Mutational series of a minibinder against a DinB-like domain-containing protein

The starting design is an 88-residue minibinder that lays its first helix against a DinB-like domain-containing protein from Propionibacteriales. Nothing here is measured in a laboratory: the structures are predictions, and each effect is judged from the computed interface.

Target sequence, possibly one domain of the full protein: MEPEPDTKDWTWTLTRRCEQCGLAAGEVAVADVPERVFVAAEEWVVILRSSPAVTARPEPKVWSPLEYGAHVRDVLLLFDARIALMLVEDVPTFANWDQDETAIEDSYAEQDPEVVADEVEAAALALVARLRSLEPEQLERRGLRSDGSEFTVATLSQYLLHDVIHHLWDVTGQQDATASLELSG

Starting design: GVAKKLRNMFKNKLKYIERAAKFSFQEMKSLKKRRVKQLLGDEEKVKELHDILDEFYKDMMDYVVEINDKQLEKVEEALKDVEDDDDQ

The two are predicted to dock like this:
Amino acid sequence: MEPEPDTKDWTWTLTRRCEQCGLAAGEVAVADVPERVFVAAEEWVVILRSSPAVTARPEPKVWSPLEYGAHVRDVLLLFDARIALMLVEDVPTFANWDQDETAIEDSYAEQDPEVVADEVEAAALALVARLRSLEPEQLERRGLRSDGSEFTVATLSQYLLHDVIHHLWDVTGQQDATASLELSG
Amino acid sequence: GVAKKLRNMFKNKLKYIERAAKFSFQEMKSLKKRRVKQLLGDEEKVKELHDILDEFYKDMMDYVVEINDKQLEKVEEALKDVEDDDDQ
């Protein structure tokens, strides 16, 4: 039995603190996003290499840490491709991506945790390098998701950070370190 | 051992390249197909051009896989004589 599809619109995470993972993604300074992505990716690498039950689903409808890790890898790769597209096309509409279908087609559950860990790290480093290379004008370039939701490179980077951190909560139950901090600005 | 670590390093790098190419090609293909549909009203011609785009990006992806497979074969051959005496 496969997990039920996640069809929720997560764009609200850019305007409010997520009560589950504790991250207020829209309050993260865009300049801090690359470091936050790198740190979260290194936490994923530790989980994938060290967790004693990394391939075990806690329940039939809940992904294993390995499956979530493979998903996070693909989020990092996909969002890097989307950012790259936004830099060269004027307000592109992104290709639709079915994350649940991809997990089945690519057999996430059967992938090697050590390989997935290496891939998460590589994807994160590439995305971080791209984000750090951008000029302020490039951060304001826009793109559309297939549902019409509009992002800038800046807000898309905050949005992807939430995905990476939220799934750490899914596998560990631990909220983001900033959950107890007052974010003002 | 060293030989095993090197084989895994190259294999992982090549797999990463394939995954990154896949997402980039999917995004570009989708964009081009959408623009074809926006610019042409002839549904039969749109379908013809969409089929061409599907074939082109499939061929590009197949080529990336083929090149990576050839590179991995070269790496395996180069490491064939390297002893892996690390049993720990």

At one end of the interface, binder Asn12, Tyr16 and Arg19 meet a helical surface that includes target Leu77, Val115 and Glu119. In the middle, binder Phe23 rests against target Asp74, Leu77, Leu78 and Trp97, while binder Lys22 and Glu27 form salt bridges with target Asp106 and Arg82, respectively. Farther along, binder Ser30, Leu31, Arg34 and Arg35 face the target loop that includes Glu89 through Ala95. Each trial is made from, and compared with, the best design so far, called the working design.

Trial 1, Arg19→Glu, makes predicted binding much weaker. Binder Arg19 lies against target Arg73, Leu77 and Glu119, and forms a salt bridge with Glu119 despite the nearby positive charge of Arg73. With glutamate, the model cannot place the binder reliably. A likely reason is that the shorter, acidic side chain loses the bridge and brings a like charge toward Glu119.

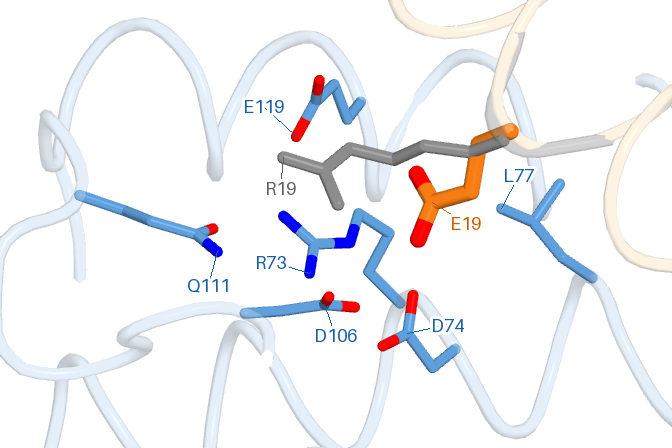
Binder Arg19→Glu is overlaid on the earlier design's pose near target Arg73, Leu77 and Glu119, with the old side chain gray, the new one orange and target residues blue. The close-ups each come from a single predicted structure, whose polar contacts are dashed; some don't hold up in repeat predictions, and the text doesn't count them.

In trial 2, Ser30→His, computed binding goes up. Serine touches only target Ala95, whereas histidine rests on both Phe94 and Ala95 and hydrogen-bonds to the Phe94 backbone. Its polar ring appears to reach a part of the loop that serine cannot. Binder Glu27 also gains packing against target Arg82, and binder Leu31 against target Pro92. His30 enters the working design.

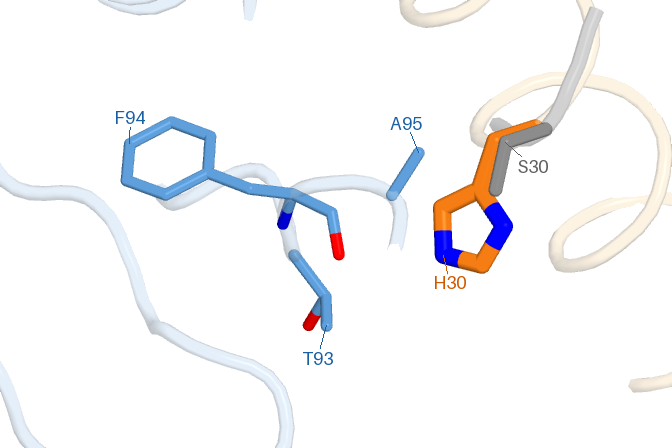
Binder Ser30→His is shown beside target Thr93, Phe94 and Ala95.

Trial 3, His30→Trp, gives a variant that is far less likely to bind, by the model. No dependable pose emerges to show what replaces the histidine's contacts with target Phe94 and Ala95. The larger indole may be unable to fit against the loop while keeping the backbone hydrogen bond. His30 stays.

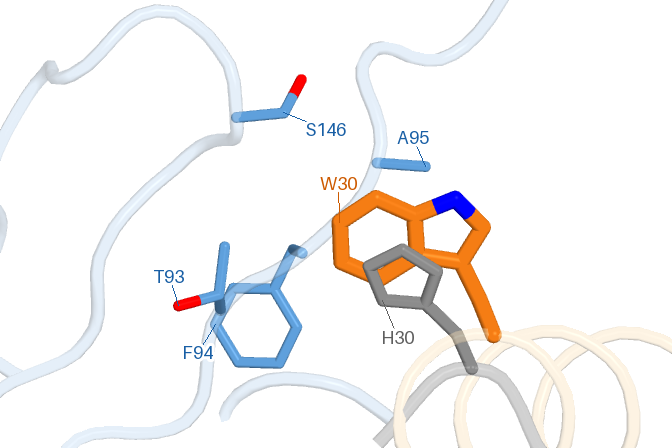
Binder His30→Trp is shown with target Thr93, Phe94, Ala95 and Ser146.

With Tyr16→Trp in trial 4, predicted binding is weaker. Tryptophan keeps the tyrosine's contacts with target Leu77, Ala122 and Ala123 and extends to Ala126. The contacts therefore do not explain the decline, and touching more of the target is no guarantee of improvement. Tyr16 is retained.

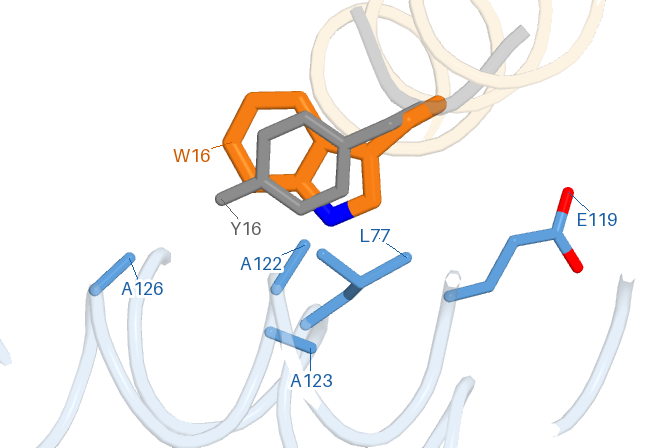
Binder Tyr16→Trp is shown against target Leu77, Ala122, Ala123 and Ala126.

Trial 5 makes Arg19→Tyr, and computed binding goes down sharply. The binder's placement becomes uncertain, so no new contacts can be assigned. Tyrosine offers a broad surface for packing but no positive charge, which suggests that bulk cannot substitute for the salt bridge to target Glu119.

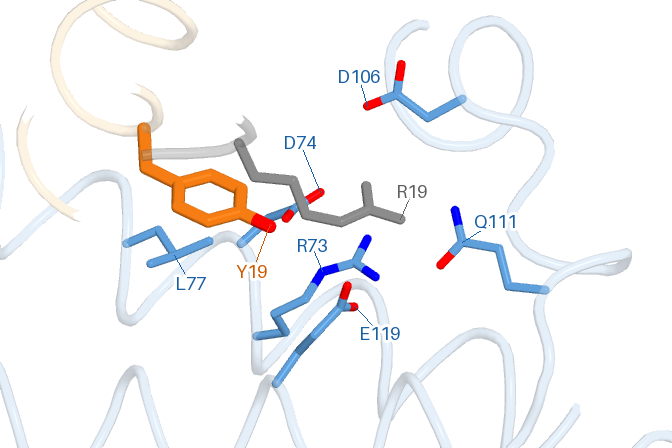
Binder Arg19→Tyr is shown near target Arg73, Leu77 and Glu119.

Trial 6, Asn12→Tyr, leaves predicted binding about the same. Asparagine touches target Val115 and hydrogen-bonds to Asp118, while tyrosine instead lies against Asp118 and Glu119. The exchange appears to be roughly even, and the working design keeps Asn12.

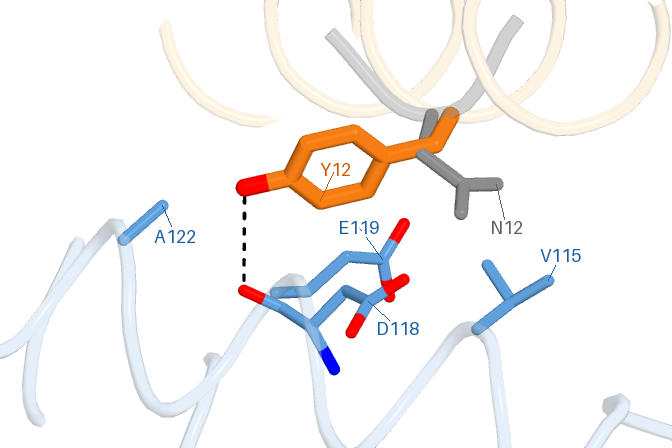
Binder Asn12→Tyr is shown with target Val115, Asp118, Glu119 and Ala122.

After Arg19→Asn in trial 7, the design is much less likely to bind, by the model. The prediction settles on no clear arrangement of the two chains. Asparagine is polar but short and neutral, so it probably supplies neither arginine's packing along target Leu77 nor its charge pairing with Glu119.

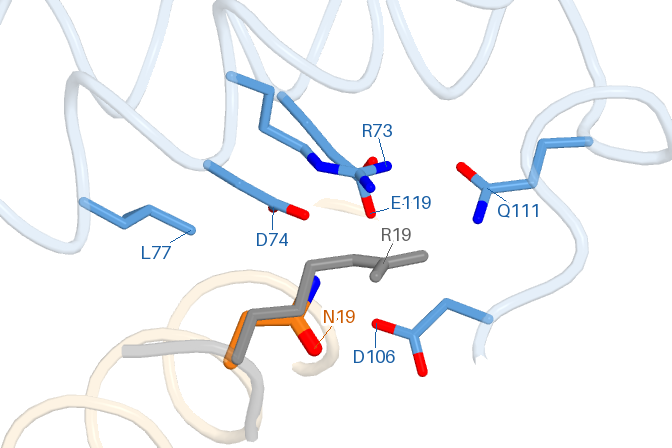
Binder Arg19→Asn is shown among target Arg73, Asp74, Leu77 and Glu119.

Trial 8 introduces Arg19→His, and predicted binding is far weaker. Again the pose is too uncertain to read. Histidine is shorter than arginine and mostly uncharged at neutral pH, making it a poor stand-in if the position needs a long, positive partner for target Glu119.

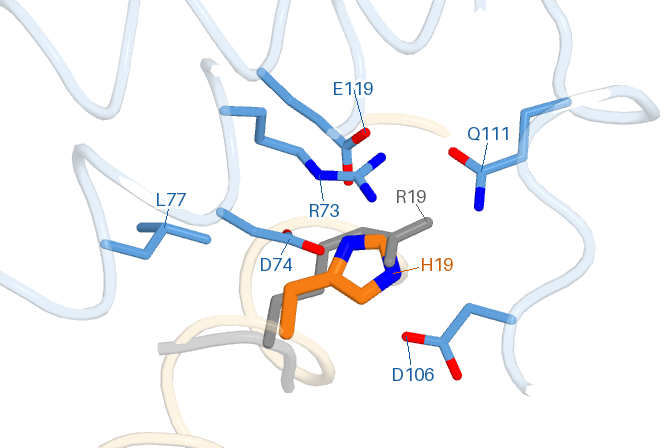
Binder Arg19→His is shown beside target Arg73, Leu77 and Glu119.

In trial 9, Glu27→Ile, computed binding falls steeply. Binder Glu27 sits against target Leu78, Arg82, Phe94 and Ala95, forming a salt bridge with Arg82 and a hydrogen bond to the Ala95 backbone. It thus links a target helix to the neighboring loop. The isoleucine variant has no reliable pose, plausibly because a hydrocarbon side chain can make neither polar interaction, even though several surrounding residues are hydrophobic.

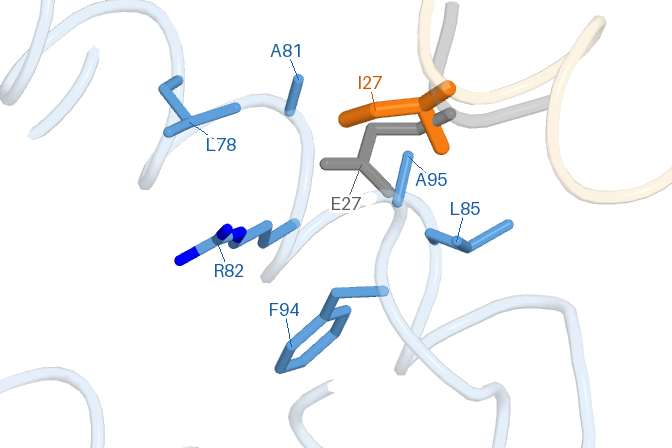
Binder Glu27→Ile is shown with target Leu78, Arg82, Phe94 and Ala95.

Trial 10, Ala21→Val, makes the design less likely to bind, by the model. Binder Ala21 has no consistent contact with the target, yet the valine variant cannot be positioned with confidence. Contacts do not account for this. An indirect effect is possible, since β-branched valine suits a helix less well than alanine does.

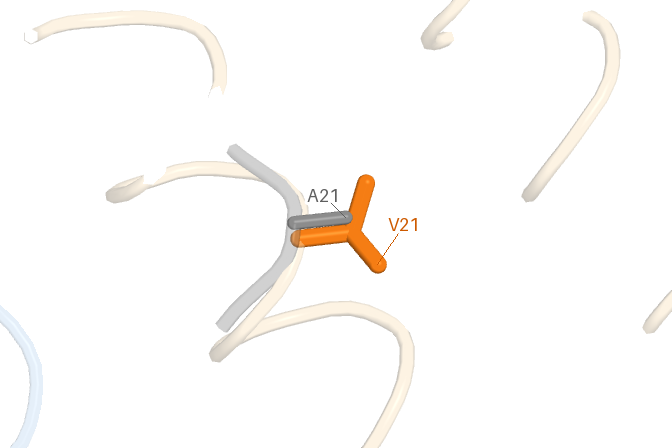
Binder Ala21→Val is shown with no target residue close enough to draw.

With Asn12→Lys in trial 11, computed binding is essentially unchanged. Lysine preserves the contact with target Val115 and replaces the hydrogen bond to Asp118 with a salt bridge. Together with the tyrosine result, this suggests a tolerant position where an added charge pair counts for little. Asn12 remains.

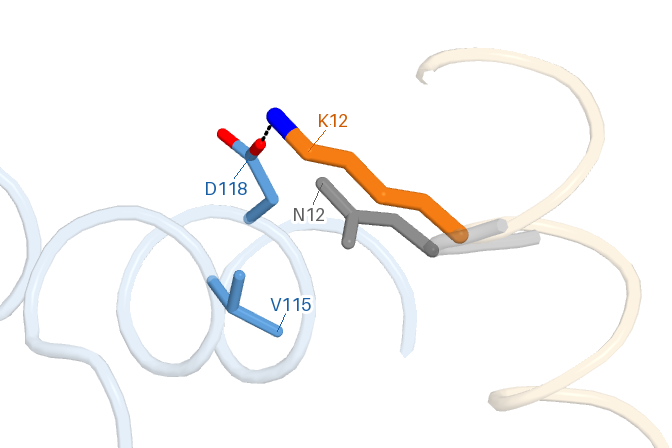
Binder Asn12→Lys is shown next to target Val115 and Asp118.

Trial 12, Arg35→His, weakens predicted binding. Binder Arg35 forms a salt bridge with target Glu89, a residue that histidine only grazes. The loss of reach and charge is the likely cause, and the mutation is not carried forward.

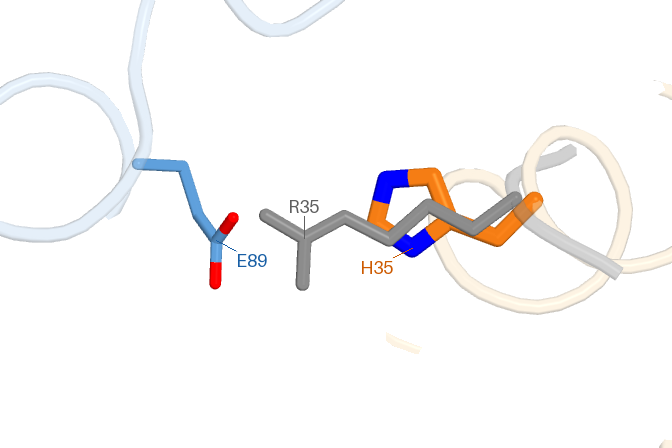
Binder Arg35→His is shown with target Glu89.

For Arg19→Asp in trial 13, computed binding goes down by a large margin. The model gives no trustworthy placement for this short, acidic replacement. Acidic, aromatic and neutral polar substitutes have now fared alike, which points to the loss of arginine's reach and its bridge to target Glu119, more than to charge repulsion alone.

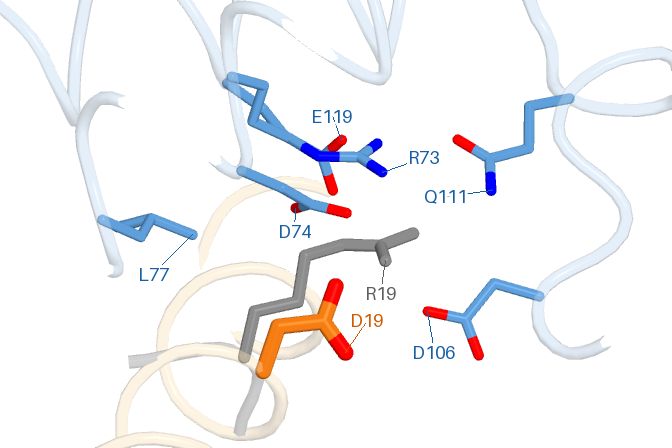
Binder Arg19→Asp is overlaid on the earlier design's pose near target Arg73, Leu77 and Glu119.

Trial 14 makes Leu31→Ala, and predicted binding is much stronger. Leucine lies against target Glu89 and Pro92 in the loop, whereas alanine touches target Leu85 in the adjoining helix. Elsewhere, binder Lys32 gains a salt bridge with target Glu89, and binder Tyr16 gains contact with target Glu119. Removing bulk may let the binder helix seat more comfortably and open Glu89 to a charged partner. Ala31 joins His30 in the working design.

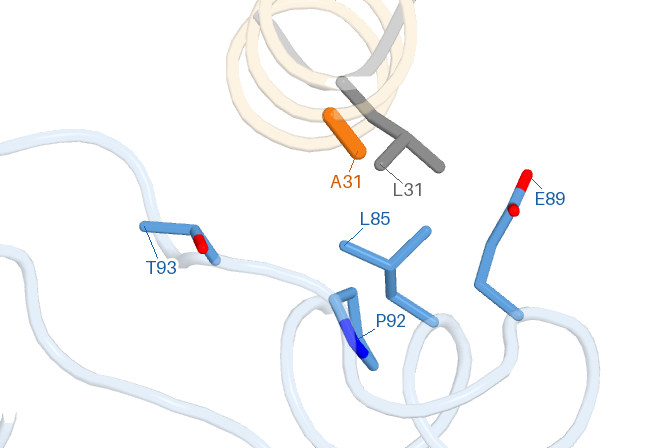
Binder Leu31→Ala is shown with target Leu85, Glu89, Pro92 and Thr93.

Trial 15, Tyr16→Ala, yields a design far less likely to bind, by the model. In the working design, the tyrosine covers target Leu77, Glu119, Ala122 and Ala123 and hydrogen-bonds to the Ala123 backbone. Alanine makes only a glancing contact with Ala122, presumably leaving this patch unfilled. A new hydrogen bond from binder Arg34 to target Thr93 does not compensate, and Tyr16 is kept.

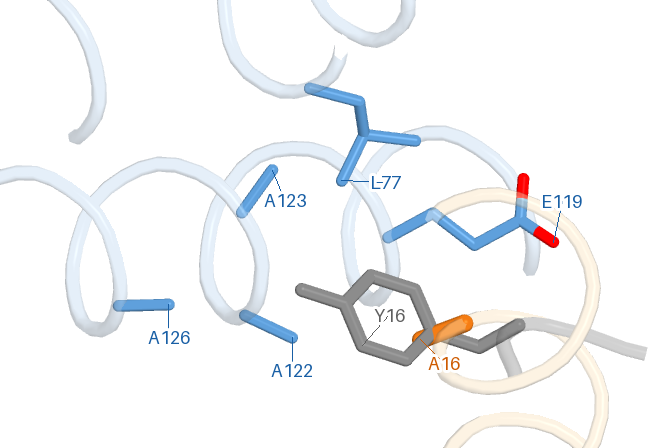
Binder Tyr16→Ala is shown against target Leu77, Glu119, Ala122 and Ala123.

In trial 16, Arg34→Val, computed binding goes up. Both side chains rest against target Thr93, so the contacts offer no clear explanation. Compact valine might provide that packing at a smaller cost in side-chain freedom than flexible arginine. Val34 is carried into the working design.

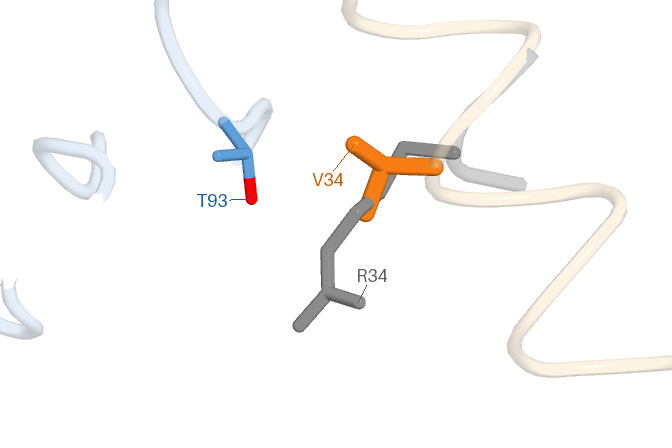
Binder Arg34→Val is shown beside target Thr93.

The best design overall carries Ser30→His + Leu31→Ala + Arg34→Val. Its predicted binding is much stronger than that of the starting design, and its interface is modelled with confidence.

Final design: GVAKKLRNMFKNKLKYIERAAKFSFQEMKHAKKVRVKQLLGDEEKVKELHDILDEFYKDMMDYVVEINDKQLEKVEEALKDVEDDDDQ

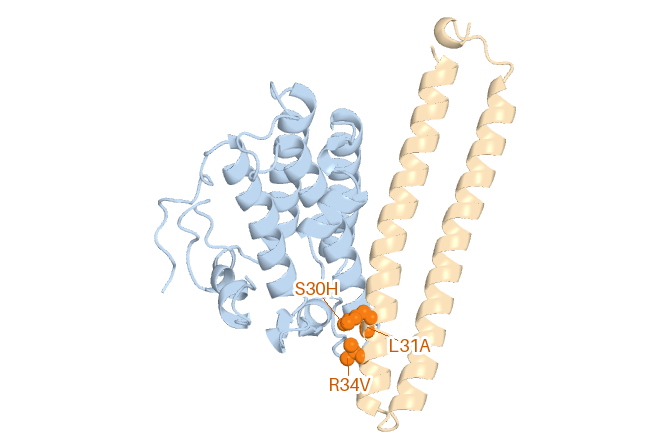
The whole final complex is shown with the target pale blue, the binder pale orange and the side chains that differ from the start as orange spheres.

Against this target, the predictions favor a helix anchored by binder positions 16, 19 and 27. Position 16 does best with tyrosine over target Leu77, Ala122 and Ala123, position 19 with arginine paired to target Glu119, and position 27 with glutamate engaging target Arg82 and the Ala95 backbone. Between them, binder Phe23 covers target Leu77, Leu78 and Trp97, although no trial tests its contribution.

Along the target loop, the predictions favor histidine at binder position 30 for its hydrogen bond to the target Phe94 backbone, a small alanine at 31, and valine at 34 against target Thr93. In the final model, binder Lys32 pairs with target Glu89, and binder Arg35 hydrogen-bonds to the target Asp90 backbone. Binder position 12 tolerates both substitutes tried. The binder changes that the predictions disfavor are replacing Arg19, a hydrophobic isoleucine at 27, tryptophan at 16 or 30, alanine at 16, a return to bulky leucine at 31, histidine at 35 and valine at 21.